The binder covered a largely hydrophobic surface of a DUF4157 domain-containing protein from an Acidobacteriota bacterium. Aromatic and aliphatic side chains from the target's helices, strands and a loop formed this surface, with several arginines along one side. Nothing was tested at the bench: all structures and effects on binding came from computation.

Target sequence: MLPQTEFAIRVAGARVRHGFPWWLRPFLFPGVIALTLGRVIYIAPDAADIDRHIRHELVHVRQMSRLGLLRFLWRYMREYLGNRRRGLDSATAYRRISLEEEAFAAEADESV

Starting binder, a 64-residue minibinder: HPSSFFYLFFILIKVFGPFNEKDIEELIEIVEEFLKFDDLPPRVRRSAKRALRYLRKLKDDKDD

The binder's first helix lay against target residues including F27, F29, L73, Y76 and M77. Its second helix ran past the target's W74 and L81, and acidic side chains in and just after that helix paired with target R78, R84 and R85.

## Design 1: positions 5 and 44

F5Y+V44S was predicted to impair binding. Binder F5 had sat among the target's L35, H60, M64, F72, L73 and Y76. Tyrosine kept most of these neighbours and hydrogen-bonded to the backbone of target T36, but lost H60. In the third helix, serine gave up valine's contact with target F29. The new hydrogen bond may not have repaid the lost packing.

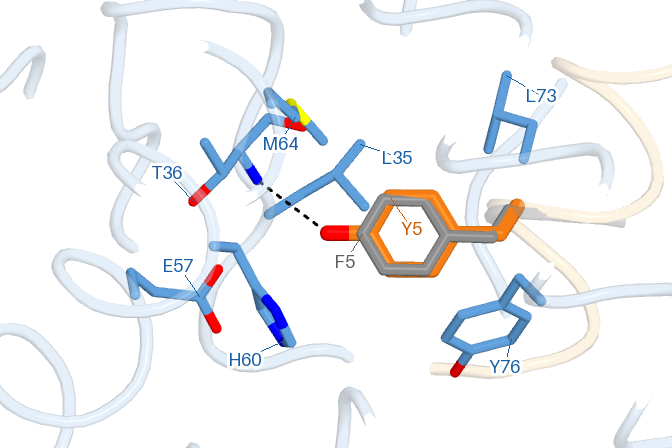
F5Y near target L35, T36, H60 and Y76, with the old side chain gray, the new one orange and target residues blue. In every panel, a dashed line is a polar contact in that particular model; some don't hold up in repeat predictions, and the text doesn't count them.

## Design 2: positions 19 and 37

F19L+F37Y was predicted to be strongly deleterious, and the binder could no longer be placed reliably. Both swaps fell in loops: binder F19 had only grazed target L70 and W74, while F37 had rested on target L81 and R84. The old contacts did not explain so large an effect from such conservative swaps.

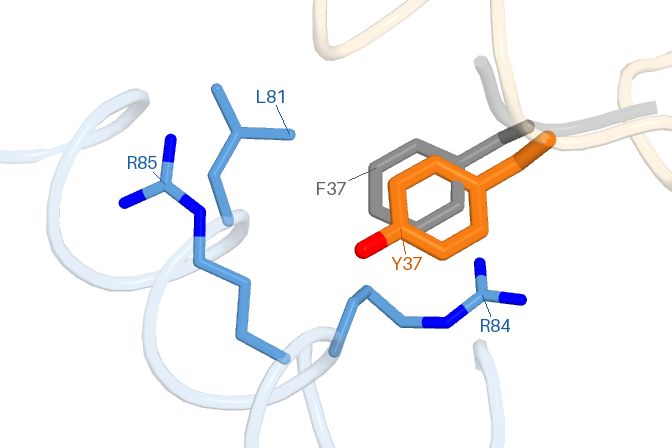
F37Y beside target L81, R84 and R85.

## Design 3: positions 2, 27, 33 and 34

P2L+L27P+E33K+F34L was predicted to be very harmful, leaving the binding mode uncertain. Binder P2 had touched target Y94, and F34 had met target M77, Y80 and L81. The other swaps offered likelier explanations. Proline, a helix breaker, replaced the leucine facing target W74 in the second helix, and lysine put a positive charge where binder E33 had paired with target R85.

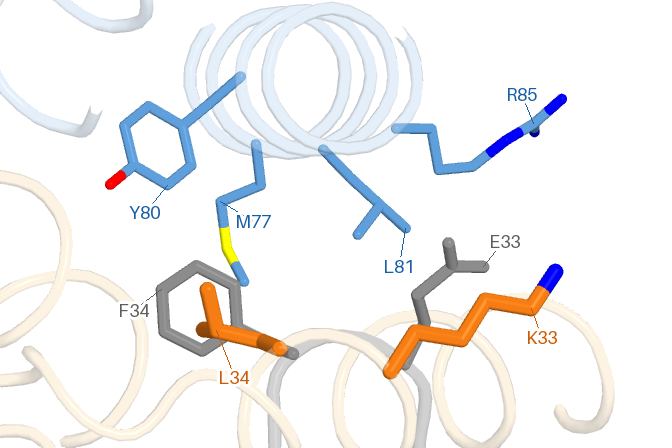
F34L and E33K with target M77, Y80, L81 and R85.

## Design 4: positions 23, 27, 33 and 39

D23E+L27V+E33I+D39H was predicted to impair binding severely, and no dependable complex emerged. Binder D23 and L27 had both touched target W74. E33I and D39H removed the carboxylates that had formed salt bridges with target R85 and R84, a plausible cost, although no swap was isolated.

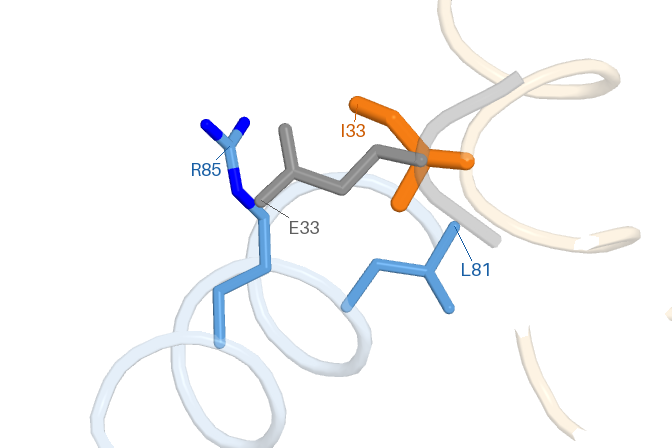
E33I beside target L81 and R85.

## Design 5: positions 3 and 37

For S3A+F37D, the predicted effect was highly deleterious. Alanine kept serine's contact with target F29. Aspartate formed a salt bridge with target R84 but abandoned the phenylalanine's packing against L81 and R84. This suggested that an exposed ion pair was a poor substitute for a nonpolar side chain, which can cover the hydrocarbon stem of an arginine.

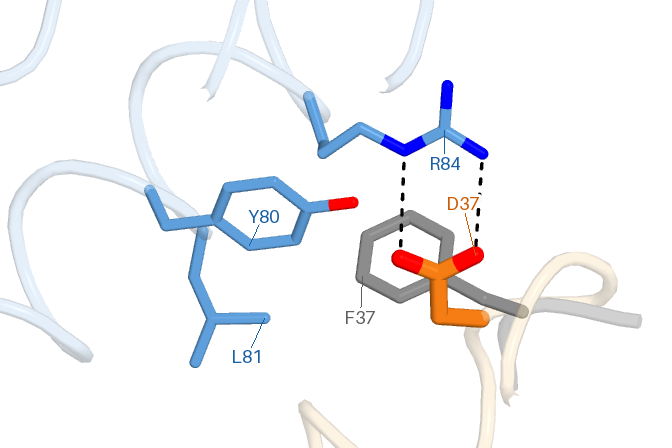
F37D with target Y80, L81 and R84.

## Design 6: positions 6 and 39

F6Q+D39G was predicted to do great harm, with no trustworthy placement of the binder. Binder F6 had lain against target Y76, M77 and Y80, a hydrophobic patch probably ill suited to a polar amide. Glycine also removed the side chain that had paired with target R84. Either loss could have mattered.

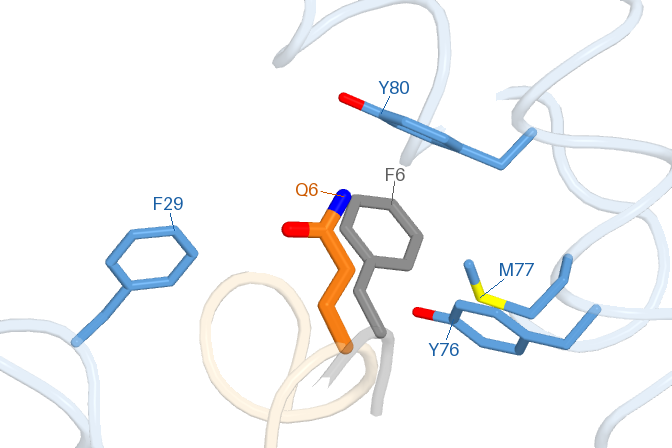
F6Q among target F29, Y76, M77 and Y80.

## Design 7: positions 4 and 6

S4A+F6M was predicted to be harmful. Alanine settled against target L35, which serine had only brushed, while methionine held target M77 and Y80 but lost Y76. Elsewhere, binder F10 left target M77, binder F9 reached target L70, and binder D23 paired with target R71. These mixed changes pointed to no clear cause.

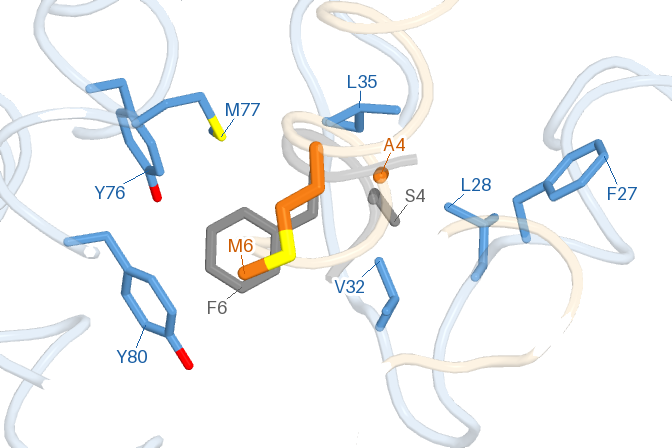
F6M and S4A with target F27, L35, Y76, M77 and Y80.

## Design 8: positions 1 and 43

H1S+R43K was predicted to improve binding. Serine largely gave up the terminal histidine's contact with target V32. In the third helix, where arginine had made only glancing contacts, lysine hydrogen-bonded to the backbone of target P26 and L28 and lay against F29. Its amine suited exposed backbone carbonyls and seemed the likelier source of the gain. Both swaps were carried forward.

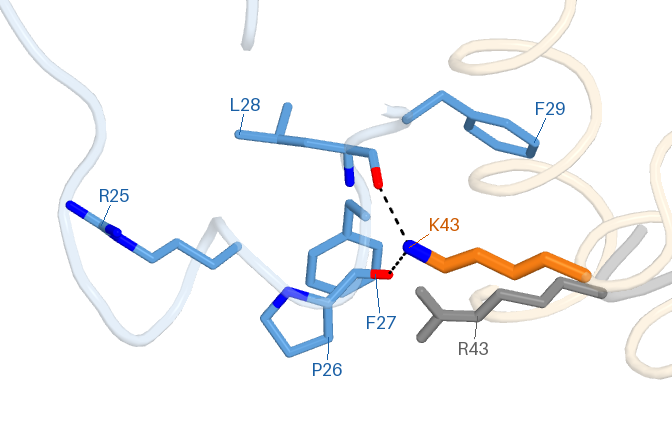
R43K beside target P26, L28 and F29.

## Design 9: positions 4 and 6

Compared with the new best design so far, S4P+F6M was predicted to be deleterious. Proline fitted against target L28, V32 and L35, and methionine kept the phenylalanine's partners, target Y76, M77 and Y80. However, binder P2 lost target Y76 and Y94, and binder S3 moved onto those tyrosines from target F29. This rearrangement at the start of the helix may have outweighed the new packing.

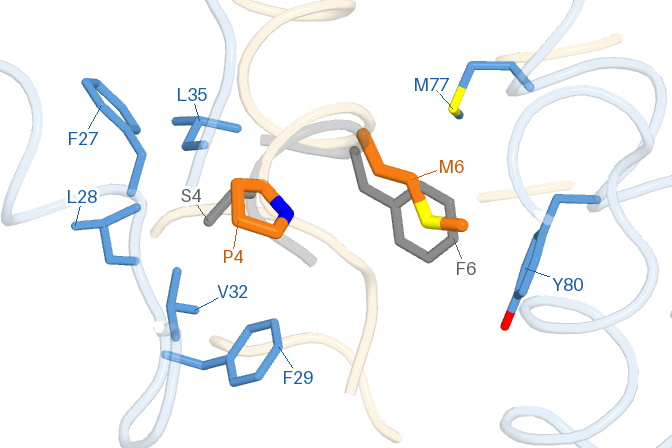
S4P and F6M with target L28, V32, L35, M77 and Y80.

## Design 10: positions 5 and 8

F5I+L8E was predicted to be severely harmful, and the binder's position became doubtful. Isoleucine removed the ring from the pocket lined by target H60, M64, F72, L73 and Y76. Glutamate put a charge where binder L8 had touched target F27, and shielding that charge from water would probably have been costly.

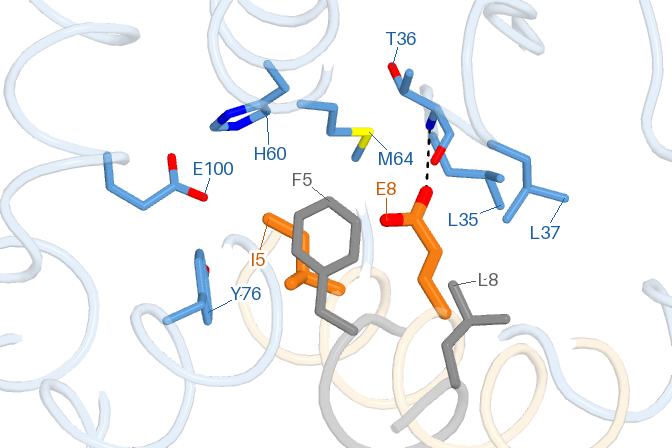
F5I and L8E near target L35, L37, H60, M64 and Y76.

## Design 11: positions 5 and 6

F5L+F6L was predicted to impair binding greatly, yielding no reliable model of the complex. The binder's adjacent rings had flanked target Y76, with F5 reaching target F72 and F6 reaching target Y80. Leucines preserved the nonpolar character, so the loss of size or flat shape was the more probable problem.

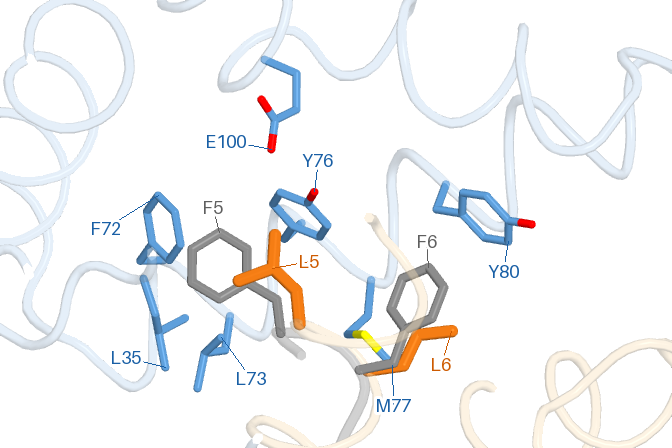
F5L and F6L, laid onto the earlier design's pose, with target F72, L73, Y76, M77 and Y80.

## Design 12: positions 5 and 37

The prediction for F5Q+F37L was that it would be harmful. Glutamine retained only target Y76 from the phenylalanine's pocket, losing H60, M64, F72 and L73. In the binder's loop, leucine stayed on target R84 but no longer reached Y80 or L81. Both swaps thus shed hydrophobic contact.

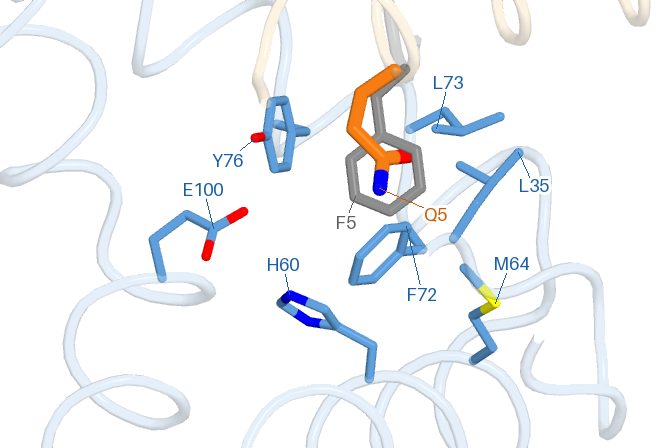
F5Q among target H60, M64, F72, L73 and Y76.

## Design 13: positions 3 and 37

S3Y+F37L was predicted to be beneficial. Tyrosine offered an aromatic ring to target F29, which serine had also touched, and leucine again kept only target R84. The backbone of binder S1 gained a hydrogen bond to target Y94, and binder S4 met target L35. Since F37L was shared with design 12, the contrast suggested that F5Q had been costly there, S3Y helpful here, or both. S3Y+F37L joined the best design so far.

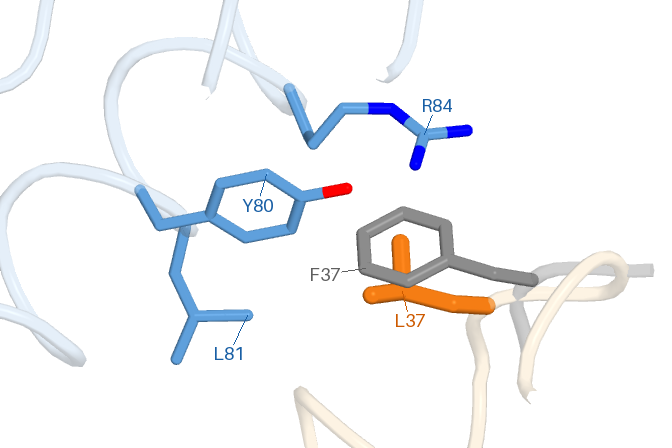
F37L beside target Y80, L81 and R84.

## Design 14: positions 4, 6, 23 and 34

S4P+F6M+D23E+F34L was predicted to be helpful, and all four swaps were kept. Proline traded serine's hydrogen bond to the backbone of target F27 for contact with F29, while staying on L35. Methionine and leucine both held target M77 but lost Y76 and Y80 respectively, and binder P2 shifted from target Y76 to Y80. Glutamate, longer than aspartate, reached target R71 for a salt bridge while still touching W74.

S4P+F6M had been predicted to be deleterious in design 9, so its effect may have depended on the surrounding sequence, or the accompanying swaps may have outweighed it.

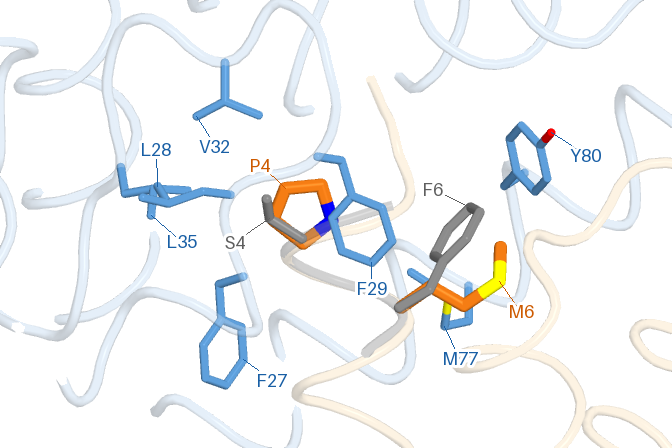
S4P and F6M with target F27, F29, L35, M77 and Y80.

## Design 15: positions 5, 19, 23 and 27

F5I+F19Q+E23R+L27W was predicted to impair binding. Isoleucine kept only F72 and Y76 of the target pocket, and glutamine lost the phenylalanine's contact with target L70. Arginine, carrying the same charge as target R71, lost both that salt bridge and the contact with W74. Binder E26 also parted from target R78. Tryptophan spanned target L70 and W74, apparently too little to compensate.

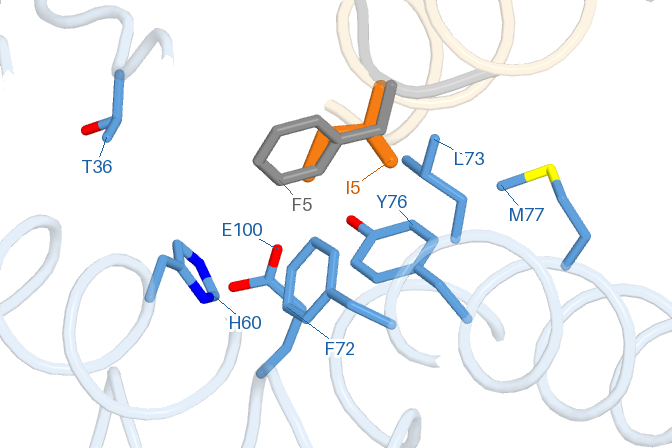
F5I with target H60, F72, L73 and Y76.

## Design 16: positions 5 and 7

F5H+Y7M was predicted to be neutral, and the best design so far stayed unchanged. Histidine lost target H60 and M64 but kept F72, L73 and Y76, adding a hydrogen bond to Y76. Methionine preserved tyrosine's contacts with target P26, F27 and F29, and binder K43 gained hydrogen bonds to the backbone of target R25 and L28. A smaller flat ring with a polar partner may therefore have been an adequate replacement for phenylalanine.

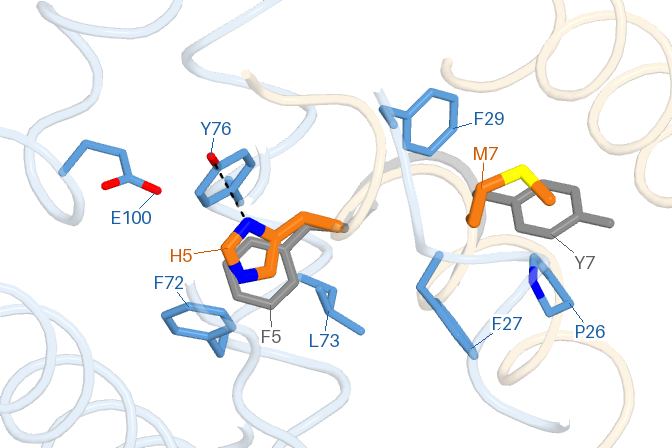
F5H and Y7M with target P26, F27, F29, F72, L73 and Y76.

## The resulting binder

Design 14 was the best overall, carrying H1S+S3Y+S4P+F6M+D23E+F34L+F37L+R43K. Its interface was modelled with confidence, and it was predicted to bind far better than the starting binder.

Final sequence: SPYPFMYLFFILIKVFGPFNEKEIEELIEIVEELLKLDDLPPKVRRSAKRALRYLRKLKDDKDD

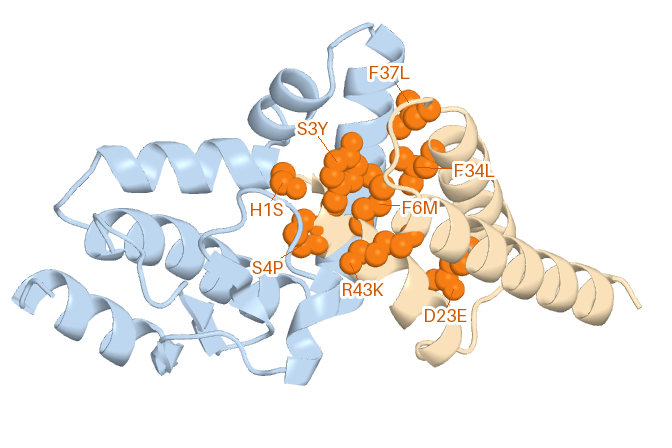
The whole final complex, with the target pale blue, the binder pale orange and side chains that differ from the start as orange spheres.

## What the target wanted

The predictions favored a hydrophobic first helix, with phenylalanine at binder position 5 filling the pocket around target F72, L73 and Y76. Histidine was tolerated there, whereas every design with tyrosine, isoleucine, leucine or glutamine fared worse, always alongside other swaps. Binder position 6 took phenylalanine or, in some settings, methionine against target M77 and Y80. Around target F27 and F29, the favored binder residues were Y3, P4, tyrosine or methionine at 7, L8 and V44, with K43 bonding to the target backbone.

Along the second helix and the following loop, the predictions favored nonpolar side chains at binder positions 27, 34 and 37, facing target W74, L81 and R84, with leucine sufficient at each. Acidic binder residues E23, E26, E33 and D39 matched target R71, R78, R85 and R84 respectively. Although no swap was examined alone, the predictions argued against removing or reversing those charges, placing proline within the second helix, or putting polar or charged side chains at binder positions 6, 8 and 37.